Designing an antibody Fv against an HTH gntR-type domain-containing protein

Target, from unclassified Eubacteriales: MLQIDYSSRAPIYEQLVDKIKTLIVKNILKVNEQMLTVRELASQLTINPNTVQRAYRILEEEGYIYSVTGKGSFVSEQIVKIRENQARAELLKLDEAIDRLESLGIYVEYKFKKGDGTE

Starting Fv, numbered sequentially along each chain: VH: QVQLLESGGKLVKPGGSLRLSCAASGFTFSDYFMIWIRQAPGKGLEWISYILGAGDFMIYADSLMGRFTISRDNAKNSLYLQMNSLRTEDTAVYYCARTLNEDTEDSNPPNAFEHWGQGTLVTVSS VL: DIVMTQSPLSLPVTPGEPASISCRSSQSLVNILDNTMLEWYLQKPGQSPQLLIYLVSKRASGVPDRFSGSGSGTDFTLKISRVEAEDAGVYYCMQGAQSPKTFGGGTKVEIK

Folding the sequences together gives this model.
Amino acid sequence: MLQIDYSSRAPIYEQLVDKIKTLIVKNILKVNEQMLTVRELASQLTINPNTVQRAYRILEEEGYIYSVTGKGSFVSEQIVKIRENQARAELLKLDEAIDRLESLGIYVEYKFKKGDGTE
Amino acid sequence: QVQLLESGGKLVKPGGSLRLSCAASGFTFSDYFMIWIRQAPGKGLEWISYILGAGDFMIYADSLMGRFTISRDNAKNSLYLQMNSLRTEDTAVYYCARTLNEDTEDSNPPNAFEHWGQGTLVTVSS
Amino acid sequence: DIVMTQSPLSLPVTPGEPASISCRSSQSLVNILDNTMLEWYLQKPGQSPQLLIYLVSKRASGVPDRFSGSGSGTDFTLKISRVEAEDAGVYYCMQGAQSPKTFGGGTKVEIK
């Protein structure tokens, strides 16, 4: 499996977007958890706040975070639902592929793991 | 050839004010973060503040909040440190420094201090 | 603030022999971008500091390959494989993981 080992060579705003997406998908940043402010994150990383603002704008446009006036930015519930719908769609594709193999006389058995476990 | 030259260090009484300057040459000044670091006599290094290339975002060490102001004039290739309400513990050699990388969206953060000036001595004494 | 602790405070070394300097941080120096923000600086007698190492192990331009950095998380080491007379001075580690940026107390390397 190819890892994305070159994120450190991408523009900083892309690296931020990719890392924050990963944290959200892995539930390390939890739904409705408050994001650091643009200034706070820029200060911690010693980067241009416009870079953080650009990353946050992209994350919001893609549904990963949302903003509440006067309260800041938060991890979106929407992305959890999108992830669930994507998993269902991929499982349907797997079922269709299995059906095609069985019509060729090849019988498939599989199991699911939660992270690394069985269905 | 990157060059940084601090000036303005002198003897000042406690409670006084002083403005330090750092003249930059040999690079596109407005493209880089600039930093002030100080070193009290016989002591280690202490980071003070940094400022973006555009001059519109500044971060300070908490202990210096409200007393020191970093600024820059990109037309003059100059960095400044305005120091107010000086105390004896502010006695130090003050260095300006430039980051390794430009203030851009490259993959590496611009935070290592690659180039340093020679320093300017500020003495705060009664 | 992140506290940076160096050891030893003083390190007398015979020319041609190796030297090793330890730096420990009070918390992890790994940032959200998965960069470990640990740097080493050398201040030779009467001179301004100079950058030796950034990102734990990357040598700055013009730094000889006898200097190497290693470590992870909170424990870091600078090694000089064969110390030369010009290596005398005070070595500082610094964390760039969050503001305020903080330096270690320094390690004075003396040539015997």

All structures and binding outcomes here are in silico predictions, not measurements.

1. The predicted interface for VH F57M + VL I32L was about as good as the starting design's, which remained the running best. VH Met57 kept phenylalanine's contacts with target Arg39 and Pro49 but lost Ala42. VL Leu32 traded target Leu23 and Leu45 for Leu16 and Leu41, so it still lay against helical leucines.

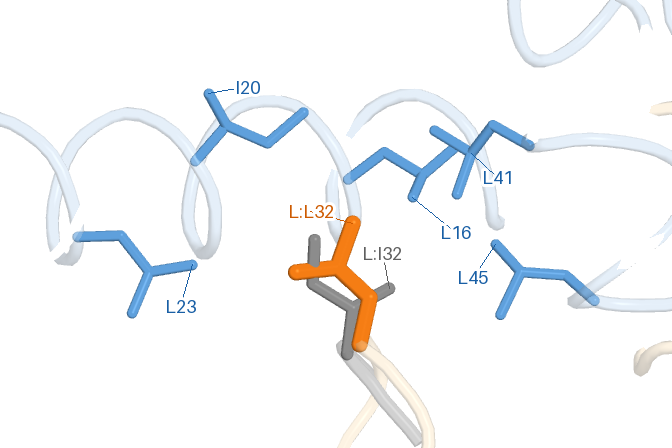
VL I32L near target Leu16, Leu23, Leu41 and Leu45, with the old side chain gray, the new one orange and target residues blue. The close-ups each come from a single predicted structure, whose polar contacts are dashed; only those that persist from model to model count as bonds in the text.

2. In silico, affinity declined with VH E105M + D106Y. In CDR-H3, Met105 kept the backbone hydrogen bond to target Ile12 but replaced glutamate's salt bridge to Arg54 with packing against Tyr13, Thr51 and Arg54. VH Tyr106 leaned on target Pro11, which aspartate had only grazed. The extra packing may not have repaid the lost charges.

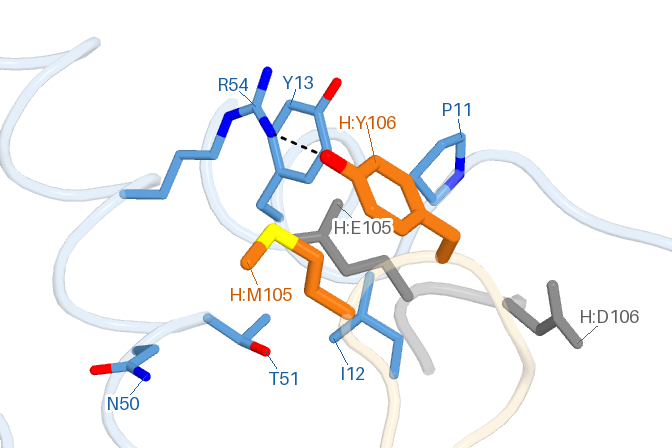
VH E105M + D106Y near target Pro11, Ile12, Tyr13, Thr51 and Arg54.

3. When VH L52Y + VL I32N was introduced, the modelled complex was far weaker, with no reliable binding position. VH Leu52 had rested against target Asn48 and Pro49, where tyrosine might be too bulky. VL Ile32 had met target Leu23 and Leu45, greasy partners for a polar asparagine. Either change could have been responsible.

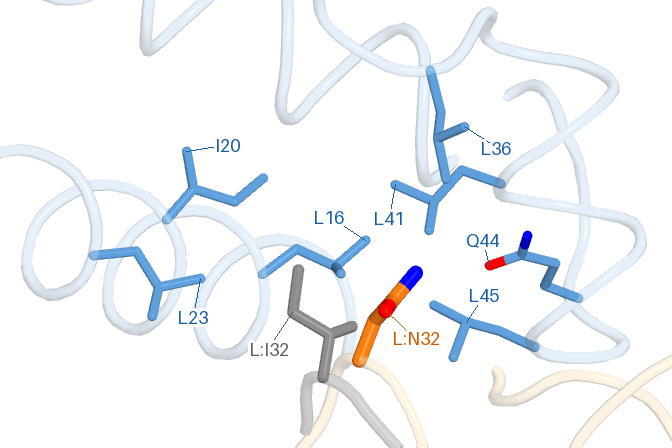
VL I32N laid onto the earlier design's pose, near target Leu23 and Leu45.

4. The VH F33W + N111R variant was predicted to bind more tightly and became the running best. VH Trp33 covered target loop residues Thr46 and Ile47, as phenylalanine had, with a larger ring. VH Arg111 still touched Thr46 and added a hydrogen bond to its backbone, plausibly through its longer reach. VL Lys101 also gained a bond to the backbone of target Gln44, although VH Asp103 lost its bond to Asn48.

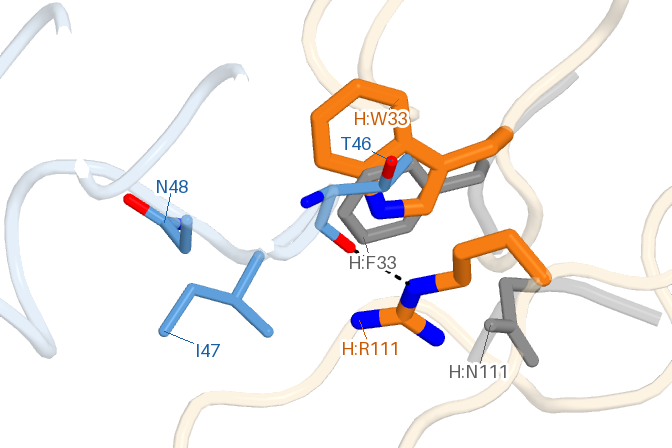
VH F33W + N111R near target Thr46, Ile47 and Asn48.

5. The computed interface for VH E105H + VL L33M was worse than the running best's. VH His105 gave up the salt bridge to target Arg54 and only brushed Ile12. VL Met33 retained leucine's contacts with target Gln15, Leu16 and Leu45 and added Lys19. As in design 2, suspicion fell on removing the acid at VH 105.

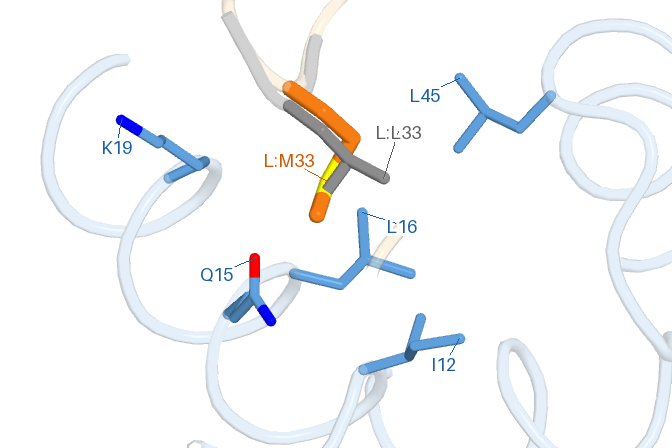
VL L33M near target Gln15, Leu16, Lys19 and Leu45.

6. Predicted affinity fell with VL N31Y + Q98T. VL Tyr31 still met target Leu45, and VL Thr98 replaced packing on target Gln44 with a hydrogen bond to its backbone. However, the binder shifted, and VL Ile32 lost target Ile20 and Leu23. That hydrophobic contact may have been worth more than the new bond.

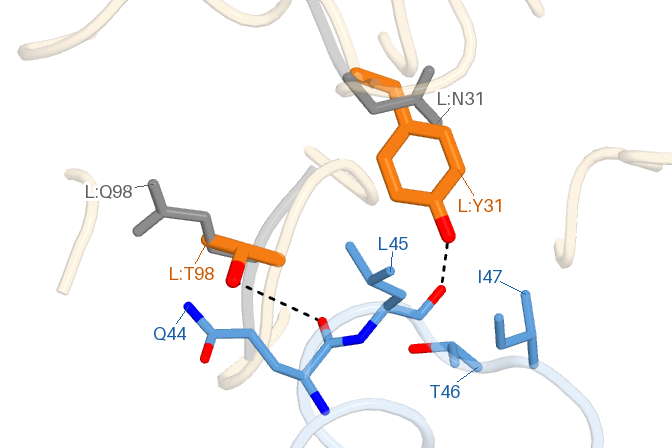
VL N31Y + Q98T near target Gln44 and Leu45, with the old binder laid onto the new pose.

7. With VH L52N + S107G, the modelled complex was tighter, making this the running best. VH Asn52 hydrogen-bonded to target Asn48, a polar partner that leucine had merely rested against, and VH Asp103 regained its own bond there. Where serine had grazed target Ile12, VH Gly107 made backbone hydrogen bonds to Ala10 and Gln15, perhaps helped by glycine's flexibility.

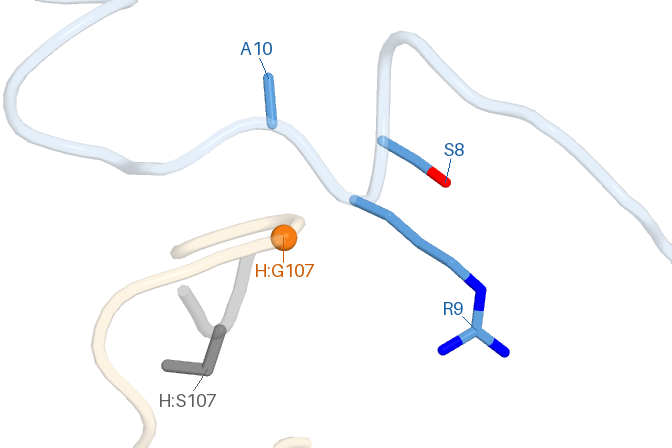
VH S107G near target Ser8, Arg9 and Ala10, with the old binder laid onto the new pose.

8. The VH F57Q + VL Q98L variant was expected to bind far less tightly than the running best. VH Phe57 had spanned target Arg39, Ala42, Ser43 and Pro49, but glutamine reached only Pro49. VL Leu98 still touched target Gln44. Hydrogen bonds to target Gln44, Thr46 and Asn48 vanished elsewhere, so the ring may have steadied the wider interface.

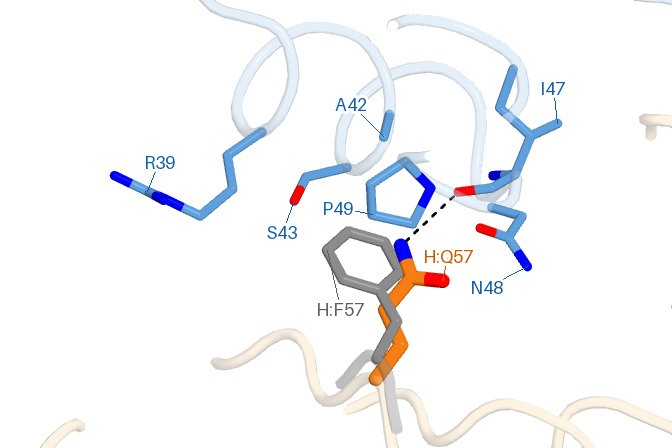
VH F57Q near target Arg39, Ala42, Ser43 and Pro49.

9. The predicted interface for VH E102K + T104S roughly equalled the running best's, so the changes were not kept. Neither glutamate nor lysine at VH 102 touched the target consistently, which probably explains why reversing the charge mattered little. VH Ser104, like threonine, only skimmed target Ile12.

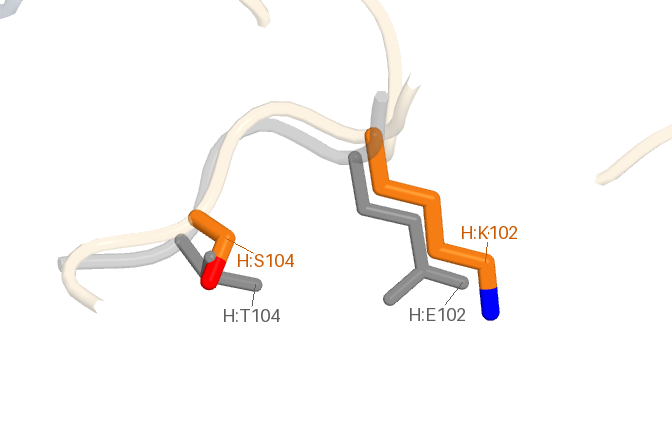
VH E102K + T104S, with no target residue close enough to be drawn.

10. In silico, affinity dropped sharply with VH F57L + D106G, and no dependable pose emerged. Leucine may have covered the target's Arg39 to Pro49 patch less well than phenylalanine or the flexible methionine of design 1. VH Asp106 had only brushed target Arg9 through Ile12, but a second glycine beside VH Gly107 could also have loosened the loop.

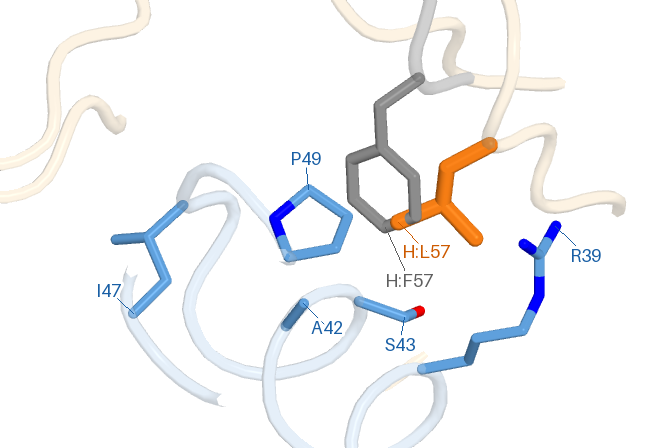
VH F57L near target Arg39, Ala42, Ser43 and Pro49.

11. When VH G107S + VL A97V was introduced, the modelled complex was about as tight, and the running best stood. Restoring serine removed the bonds to target Ala10 and Gln15, while VL Val97 grazed target Gln44 as alanine had. This suggested that VH Asn52 supplied more of design 7's gain, unless valine was compensating.

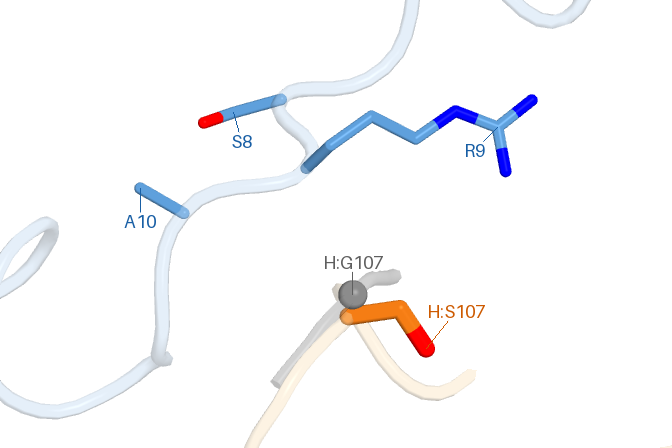
VH G107S near target Ser8, Arg9 and Ala10.

12. The VL D34L + G96T variant was predicted to bind about as tightly as the running best and was not kept. VL Leu34 lost the salt bridge to target Lys19 but still packed against it, perhaps along the lysine's hydrocarbon stem. VL Thr96, like glycine, scarcely reached target Gln44. This salt bridge appeared dispensable.

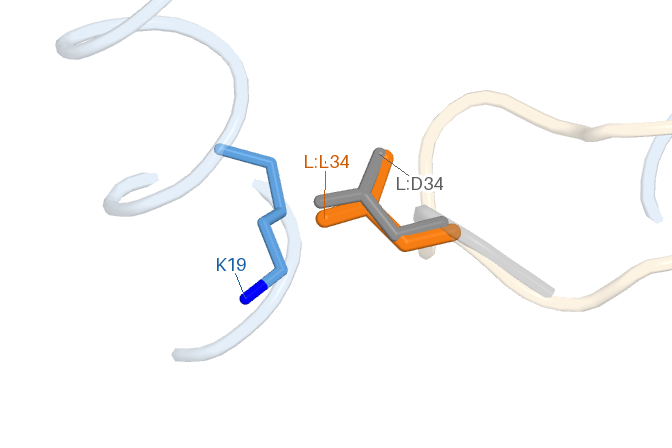
VL D34L beside target Lys19.

13. The computed interface for VH E105D + G107V was comparable to the running best's, which stayed in place. VH Asp105 preserved both the negative charge and the backbone bond to target Ile12. VH Val107 lost the bonds to target Ala10 and Gln15, again at little apparent cost.

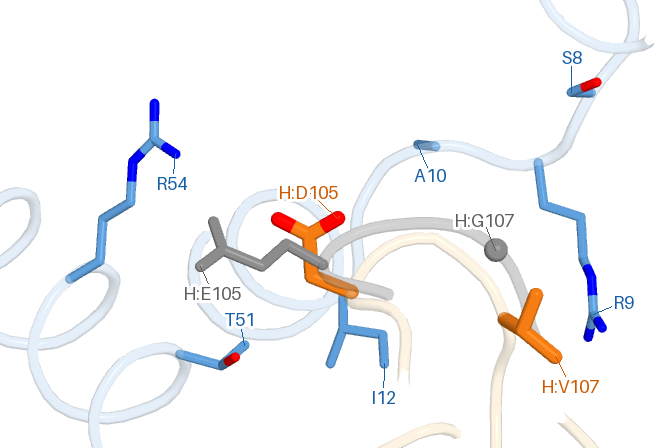
VH E105D + G107V near target Ala10, Ile12 and Arg54.

14. Predicted affinity declined with VH A54E + R111N. VH 54 made no lasting contact as either residue. Returning VH 111 to asparagine removed both the packing on target Thr46 and the bond to its backbone, and VL bonds to target Ser43 and Gln44 went too. This pointed to arginine as a contributor in design 4, though the new glutamate could have acted indirectly.

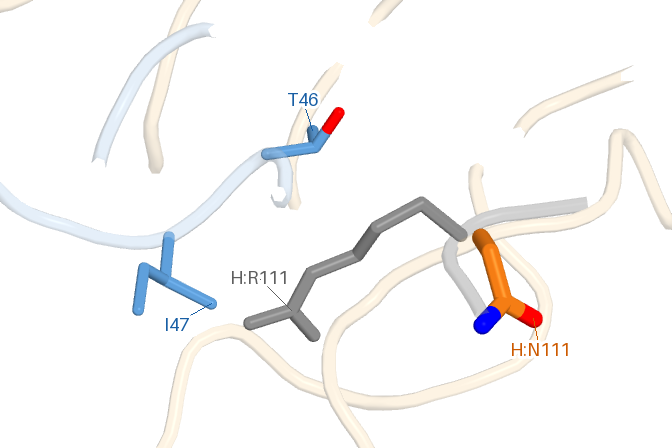
VH R111N near target Thr46 and Ile47.

15. With VH Y50F + N108V, the modelled complex was essentially no different, and the running best was retained. VH Phe50 lay against target Thr46 as tyrosine had, suggesting the hydroxyl was unnecessary. VH Val108 stayed peripheral, brushing target Gln15 as well as Ser8.

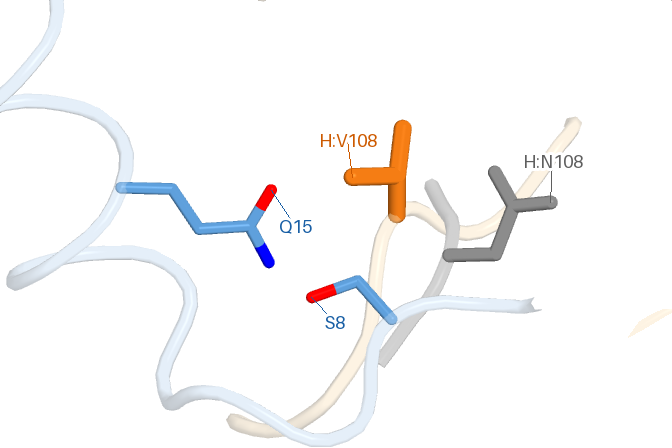
VH N108V near target Ser8 and Gln15.

16. The VH N52L + G107Y variant was expected to bind less tightly than the running best. VH Leu52 reverted to packing on target Asn48, and the hydrogen bonds from VH 52 and Asp103 both disappeared. VH Tyr107 exchanged glycine's bonds for glancing contacts between target Asp5 and Gln15. Since serine and valine had been tolerated there, losing Asn52 was the likelier cause, though tyrosine's bulk may have contributed.

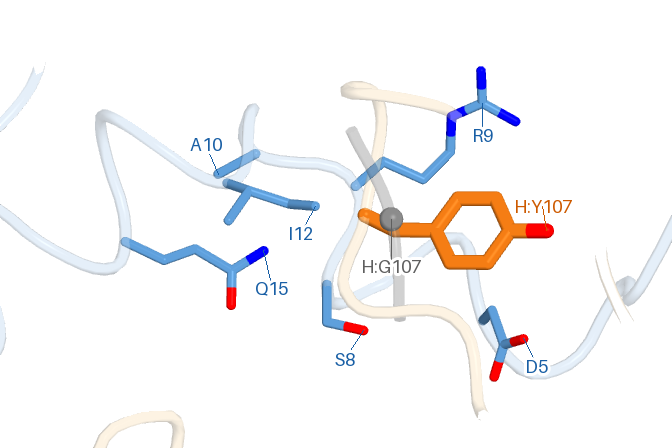
VH G107Y near target Asp5, Ser8, Ala10, Ile12 and Gln15.

The overall best was design 7, carrying VH F33W + L52N + S107G + N111R. It was predicted to bind far better than the start, with moderate confidence in the modelled interface.

Final Fv: VH: QVQLLESGGKLVKPGGSLRLSCAASGFTFSDYWMIWIRQAPGKGLEWISYINGAGDFMIYADSLMGRFTISRDNAKNSLYLQMNSLRTEDTAVYYCARTLNEDTEDGNPPRAFEHWGQGTLVTVSS VL: DIVMTQSPLSLPVTPGEPASISCRSSQSLVNILDNTMLEWYLQKPGQSPQLLIYLVSKRASGVPDRFSGSGSGTDFTLKISRVEAEDAGVYYCMQGAQSPKTFGGGTKVEIK

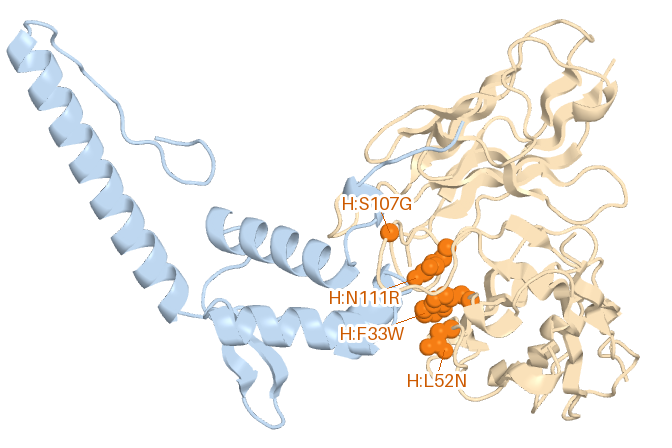
The whole final complex, with the target pale blue, the binder pale orange and side chains that differ from the start as orange spheres.

Because changes came in pairs, the preference at any single position remained an inference. The predictions favored a firm hold on the target's Thr46 to Asn48 loop: aromatic rings at VH 33 and 50, arginine at VH 111 reaching the Thr46 backbone, and asparagine at VH 52 bonding to Asn48 alongside VH Asp103. Nearby, VL Ser99 and Lys101 supplied hydrogen bonds around target Ser43, Gln44 and Thr46.

They also favored phenylalanine, or possibly methionine, at VH 57 against target Arg39 and Pro49, and aliphatic side chains at VL 32 and 33 against the target's helical leucines. An acid was preferred at VH 105, although the final model showed only its backbone bond to target Ile12. VH 102, 104 and 108 and VL 34 looked permissive, as did modest substitutions at VH 107.

The changes to avoid were those found in designs with weaker predicted binding, chiefly glutamine or leucine at VH 57, tyrosine at VH 52, asparagine at VL 32, tyrosine at VL 31, and loss of VH Asn52, VH Arg111 or the acid at VH 105.